# A nanobody against a DUF4143 domain, step by step

A phenylalanine near the start of the chain stands out in this site, an aromatic ring on a beta strand that also carries aliphatic and acidic side chains. It belongs to the target, a DUF4143 domain-containing protein from Pseudomonadota. All structures and binding outcomes described here were predicted by computation, and none was measured.

Target sequence: MEVDFVLESTDRQLIGIEVKAAATVTHDDFRGLKKLQTLTGKRFVSGIVLHDGDQALPFGEGLWAVPFAML

Starting nanobody: QVQLVESGGGVVQTGDSLMLSCTVSGHTSSVKIKGWFRQTPRKQREFVAAINTADGITIYGNSVKGRFTVSRDNAKNMVYLRMNSLKPEDTAVYFCAVAFRATILAFLERKYNYWGQGTQVTVSS

Folding the sequences together gives this model.
């Protein structure tokens, strides 16, 4: 289980990032991020799937789909 | 005008460690992100790691997470890449690069404004 990128703060907090070249994001797209969350526990702050769509959408428990265009 | 010079490359064996250094000179106050990429002859340039110069937040590519550590020394205008548990697959030319805008998309080559010449790392089995 691996996510595409991991951001880490100086106090060891983590944000996982998956990249999806599509406009549609489903719960299955967060599979790797959910595994990272389980393995890292309280260090995990958020998981993001970056996508080609136009809306930021929550997927629960600190998980978000975020458009590339917003960044 | 920013110049970047990598050092620390070489030939090592599987399982060894190396530390790469990159000296950033010139208009360094504009630099917000310092990053590392690597290139093999047959593949696109691959993101390795980057660090935000202000807050120290790091980002790592999946192939190196847990083995490589990026760090910086703002006083010396340097960025480092400590590479542990090296594998033959890590063999590449390693480039440091800098970006003038902070972004969580530091894994994208197009975000970087200036690039070093590269240093070769060769990991033999």

Residues are numbered sequentially along each chain, without an antibody numbering scheme.

In the starting model, the nanobody's Thr58, Tyr60 and Asn62 made backbone hydrogen bonds with the target's Glu8, Val6 and Asp4, respectively, pairing with that strand. The nanobody's framework added Phe47 against target Phe5 and a salt bridge from Lys65 to target Glu8, while its CDR3 loop lay over a hydrophobic patch. Each step changed the best design so far, called the incumbent, and was compared with it.

## 1. Ile59 to Leu

Ile59, in the nanobody's CDR2, rested on the target's Phe5 and Leu7. Its replacement by Leu was predicted to be helpful, and the variant became the incumbent.

Leu59 kept only the contact with target Leu7, so the contacts do not explain the gain. Moving the branch point away from the backbone may have eased the fit.

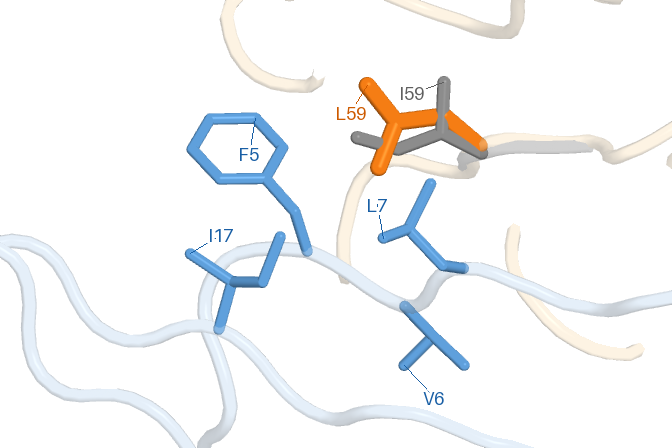
Ile59 to Leu near target Phe5, Val6, Leu7 and Ile17, with the old side chain gray, the new one orange and target residues blue. These views use one predicted model apiece and draw its polar contacts as dashes; a bond that most other predictions lack is treated as absent in the text.

## 2. Ile57 to Thr and Phe107 to Met

Ile57 in CDR2 touched the target's Ser9, while Phe107 in CDR3 sat against target Phe5, Val19 and Leu50. Together, the replacements were predicted to be very harmful.

The variant could not be placed reliably on the target. Losing an aromatic ring from a hydrophobic patch was a plausible cause, but this step could not separate the two changes.

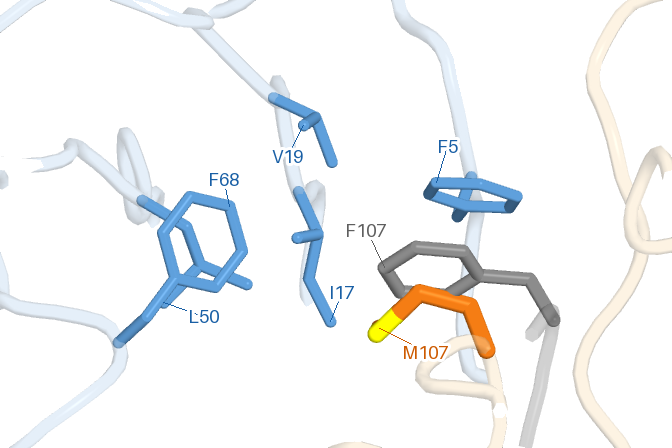
Phe107 to Met among target Phe5, Ile17, Val19, Leu50 and Phe68.

## 3. Phe107 to Met

Here Phe107, with its contacts to target Phe5, Val19 and Leu50, was replaced alone. The prediction was again one of severe harm.

No dependable complex emerged, so Met107 was enough to account for the previous result. Methionine is hydrophobic but flexible, and probably could not stand in for a flat, rigid ring.

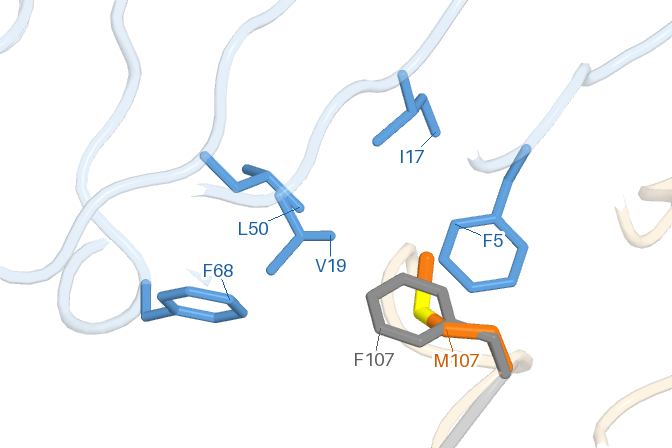
Phe107 to Met, laid onto the earlier design's pose, with target Phe5, Ile17, Val19, Leu50 and Phe68.

## 4. Asp55 to Gln and Phe107 to Asn

Asp55 in CDR2 only grazed the target's Thr10, whereas Phe107 engaged target Phe5, Val19 and Leu50. This pair was predicted to be strongly harmful.

The binding arrangement became uncertain. Asn107 is the likelier cause, since a small amide has little to offer nonpolar neighbours, though neither replacement was tested alone.

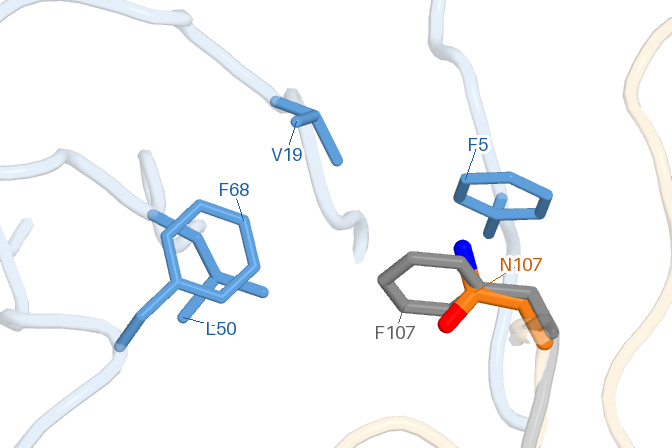
Phe107 to Asn, laid onto the earlier design's pose, with target Phe5, Val19, Leu50 and Phe68.

## 5. Leu105 to Asn

Leu105 in CDR3 leaned on the target's helical Phe68 and C-terminal Leu71. Asn in its place was predicted to do great harm.

The model gave no trustworthy placement. Asparagine is close to leucine in size, which points to polarity as the problem: burying an amide costs it hydrogen bonds to water that hydrocarbon neighbours cannot replace.

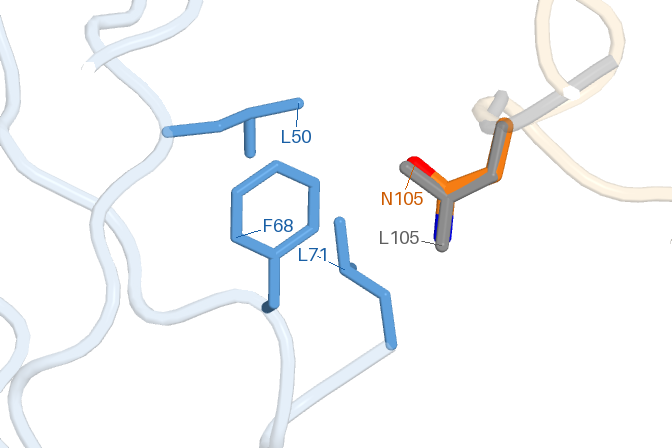
Leu105 to Asn, laid onto the earlier design's pose, with target Leu50, Phe68 and Leu71.

## 6. Leu105 to Tyr

The same leucine, lying against target Phe68 and Leu71, next became an aromatic residue. The replacement was predicted to be harmless but no real improvement, and the incumbent stayed.

Tyr105 kept target Leu71, left Phe68 and reached Ile17 and Leu50. The nanobody's Leu59 gained target Phe5 and Val6, its Phe107 shifted from target Val19 to Ile17, and its Ile104 lost target Leu71. There seemed to be room for a ring, with gains and losses roughly cancelling.

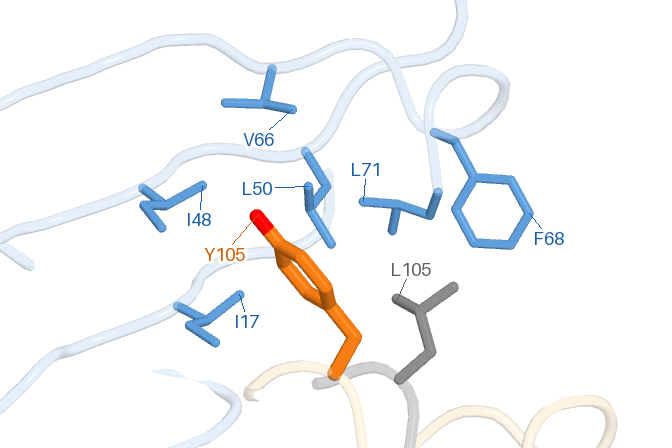
Leu105 to Tyr among target Ile17, Ile48, Leu50, Val66, Phe68 and Leu71.

## 7. Phe107 to Trp

Tryptophan replaced the CDR3 phenylalanine that met target Phe5, Val19 and Leu50. It was predicted to be highly harmful.

The nanobody no longer had a well-defined position on the target. Aromatic character alone was evidently insufficient, and the indole may have been too large for the space.

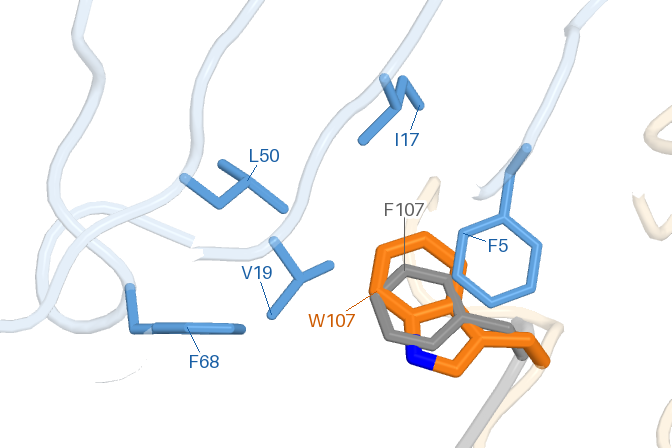
Phe107 to Trp among target Phe5, Ile17, Val19, Leu50 and Phe68.

## 8. Phe107 to Tyr

This replacement added just a hydroxyl to the ring touching target Phe5, Val19 and Leu50. The predicted harm was large.

Again no reliable complex formed. The hydroxyl may have clashed or been buried without a partner. Together with Met and Trp, this suggested a site selective for both shape and nonpolar character.

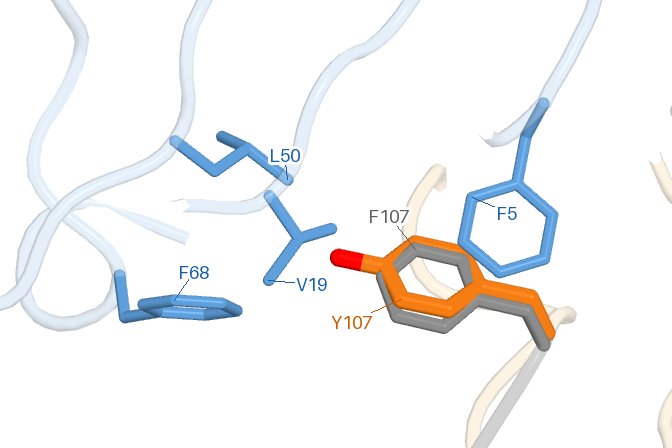
Phe107 to Tyr, laid onto the earlier design's pose, with target Phe5, Val19, Leu50 and Phe68.

## 9. Thr53 to Val and Leu59 to Ile

In CDR2, Thr53 had no consistent contact with the target, and Leu59 touched target Leu7. The combination was predicted to be harmful.

Val53 also made no steady contact, while Ile59 regained target Phe5 alongside Leu7. The result agreed with the preference for leucine in step 1, although Val53 may have contributed.

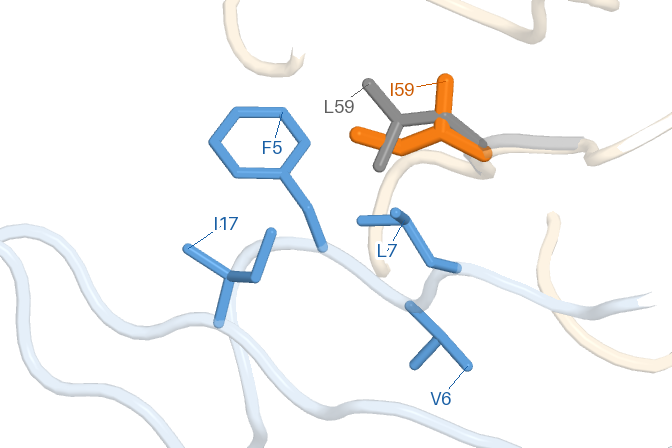
Leu59 to Ile near target Phe5, Val6, Leu7 and Ile17.

## 10. Leu59 to Asn

An amide took the place of the CDR2 leucine resting on target Leu7. The change was predicted to be severely harmful.

No convincing bound arrangement remained. Position 59 lies between nanobody residues that pair with the target strand, and a nonpolar side chain there probably helps to shield those hydrogen bonds from water.

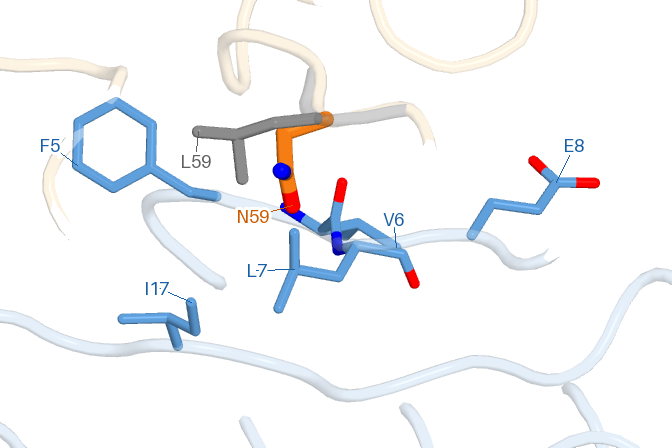
Leu59 to Asn, laid onto the earlier design's pose, with target Phe5, Val6, Leu7, Glu8 and Ile17.

## 11. Ile57 to Thr and Leu105 to Trp

Ile57 in CDR2 touched target Ser9, and Leu105 in CDR3 touched target Phe68 and Leu71. The pair was predicted to be very helpful, and both replacements entered the incumbent.

Thr57 kept target Ser9 and added Leu7. Trp105 left target Phe68 but spread across Ile17, Ile48, Leu50 and Leu71. The nanobody's Leu59 gained target Phe5, its Phe107 moved from target Val19 to Ile17, and its Leu108 took up target Leu71 as Ile104 released it.

The broad indole may have covered the patch more fully than leucine or tyrosine. Neither replacement was isolated, however, so the credit belongs to the pair.

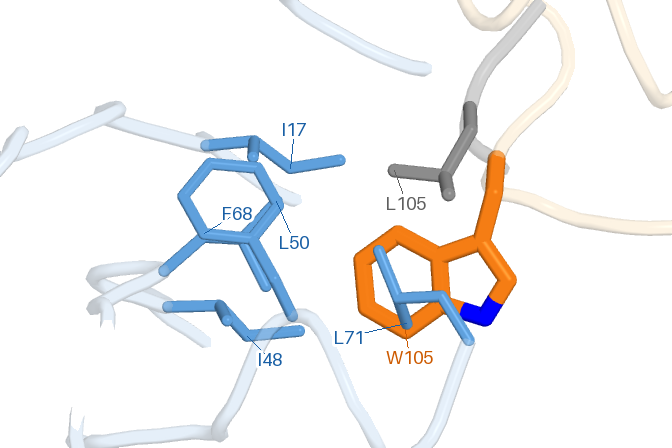
Leu105 to Trp among target Ile17, Ile48, Leu50, Phe68 and Leu71.

## 12. Leu59 to Tyr

In the incumbent's model, Leu59 of CDR2 lay along target Phe5, Val6 and Leu7. Tyrosine here was predicted to be very harmful.

Tyr59 held on to target Leu7 alone. Its long, rigid ring probably fitted poorly beside the paired strands, where a compact aliphatic group had fared better.

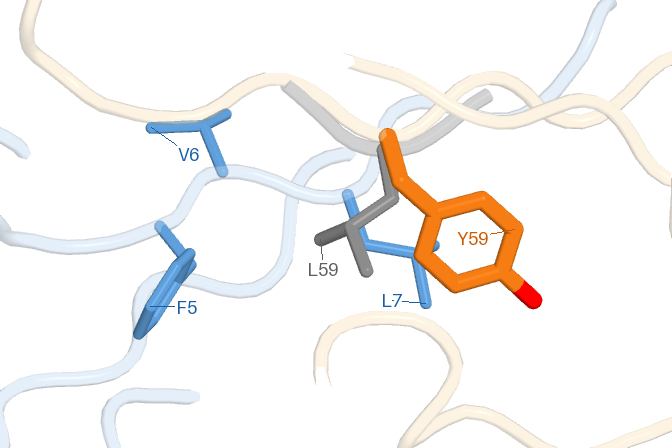
Leu59 to Tyr beside target Phe5, Val6 and Leu7.

## 13. Thr57 to Arg

Thr57 in CDR2, which met target Leu7 and Ser9, was exchanged for a long, positively charged residue. Substantial harm was predicted.

Arg57 touched the same target residues, so the contacts do not account for the loss. Its bulk, flexibility or charge may have been costly beside a leucine.

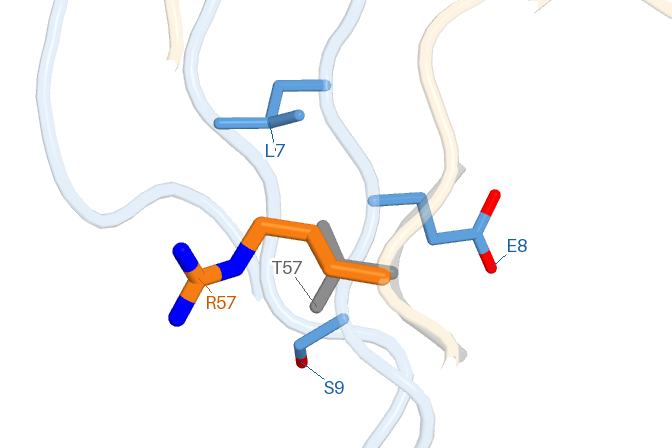
Thr57 to Arg beside target Leu7, Glu8 and Ser9.

## 14. Gly56 to Leu and Thr57 to Leu

Gly56 in CDR2 only brushed target Glu8 and Thr10, and its neighbour Thr57 rested on target Leu7 and Ser9. The two leucines were predicted to be strongly harmful.

Leu56 settled against target Thr10 and Leu57 kept the threonine's partners, leaving no obvious explanation in the contacts. The loop may need glycine's backbone freedom, or position 57 may prefer a beta-branched residue.

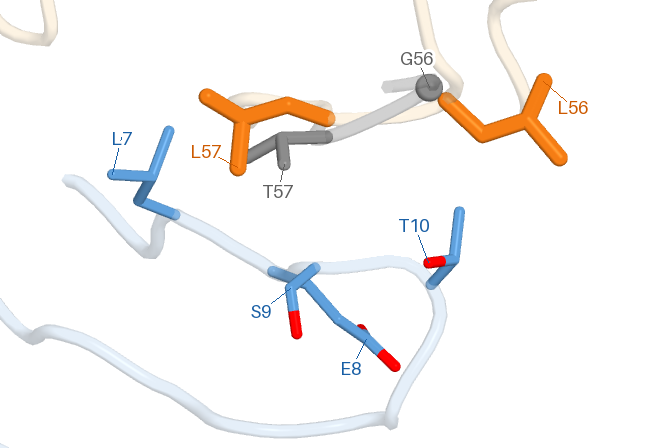
Gly56 to Leu and Thr57 to Leu along target Leu7, Glu8, Ser9 and Thr10.

## 15. Phe107 to Tyr and Leu108 to Ile

In CDR3, Phe107 now contacted target Phe5, Ile17 and Leu50, and Leu108 contacted target Leu71. Replacing both was predicted to be greatly harmful.

The complex could not be modelled with confidence. Tyr107 had done the same on its own in step 8, so little can be concluded about Ile108.

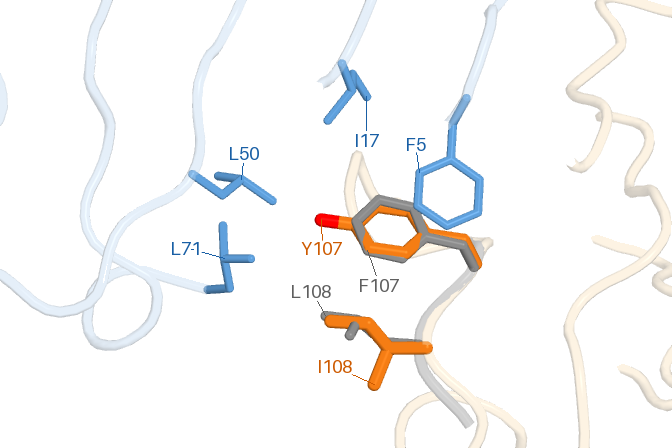
Phe107 to Tyr and Leu108 to Ile, laid onto the earlier design's pose, with target Phe5, Ile17, Leu50 and Leu71.

## 16. Asp55 to Tyr and Trp105 to Ile

Asp55 in CDR2 skimmed target Thr10, while Trp105 in CDR3 spanned target Ile17, Ile48, Leu50 and Leu71. The prediction for this pair was heavy harm.

Tyr55 remained peripheral, and Ile105 reached only target Leu71. The nanobody's Thr57 lost target Ser9, its Leu59 lost target Phe5, and its Phe107 slid from target Ile17 back to Val19. The smaller side chain at 105 probably left the patch underfilled, though an effect of Tyr55 cannot be excluded.

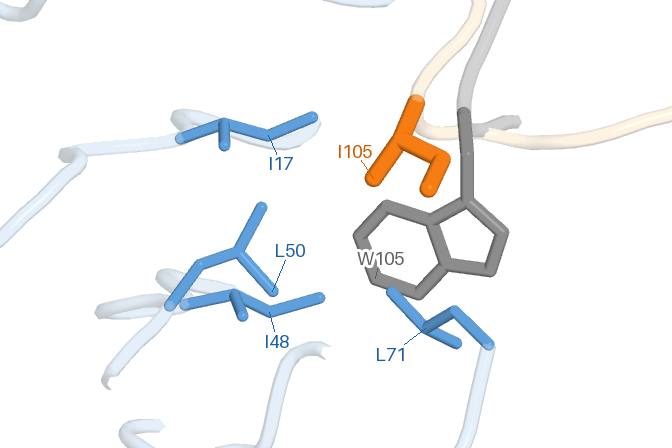
Trp105 to Ile among target Ile17, Ile48, Leu50 and Leu71.

## 17. Thr58 to Val

Thr58 in CDR2 was hydrogen-bonded to the backbone of target Glu8 through both its main chain and its side chain. Valine was predicted to be helpful and was carried forward.

Val58 kept the main-chain bond and traded the hydroxyl's bond for close contact with target Glu8. Valine has nearly threonine's shape and favors strands, so it may have supported the pairing while costing less to bury.

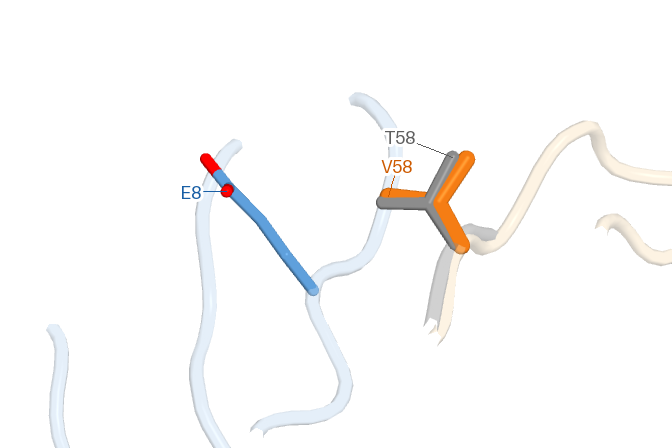
Thr58 to Val beside target Glu8.

## The best design and what the target wants

The design from step 17 was the best overall, predicted to be far better than the start and with a confidently modelled interface. It carried Ile57 to Thr, Thr58 to Val, Ile59 to Leu and Leu105 to Trp.

Final nanobody: QVQLVESGGGVVQTGDSLMLSCTVSGHTSSVKIKGWFRQTPRKQREFVAAINTADGTVLYGNSVKGRFTVSRDNAKNMVYLRMNSLKPEDTAVYFCAVAFRATIWAFLERKYNYWGQGTQVTVSS

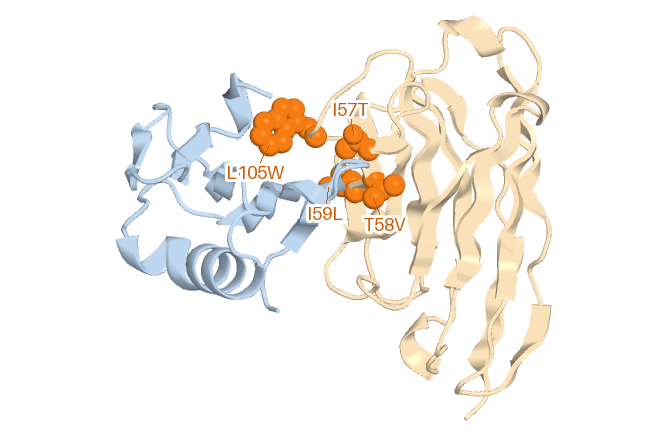
The whole final complex, with the target pale blue, the nanobody pale orange and side chains that differ from the start as orange spheres.

The predictions favor a binder that pairs with the target strand from Asp4 to Glu8, here through the backbones of nanobody Val58, Tyr60 and Asn62. Beside that strand they favor compact side chains: Val at 58, Leu at 59 and, less certainly, Thr at 57. The final model also kept nanobody Phe47 on target Phe5 and the salt bridge from Lys65 to target Glu8, though neither was varied.

On the hydrophobic patch, the predictions favor Phe at nanobody position 107, against target Phe5, Ile17 and Leu50. They also favor Trp at 105, across target Ile17, Ile48, Leu50 and Leu71, with the caveat that it arrived together with Thr57. At the margins, nanobody Ile104 touched target Leu7, while Leu108 and a hydrogen bond from Arg110 engaged target Leu71.

The changes to avoid, by these predictions, are Asn at nanobody positions 59 and 105, Tyr at 59, Arg at 57, paired leucines at 56 and 57, and replacement of Phe107, where even the closest relatives fared badly.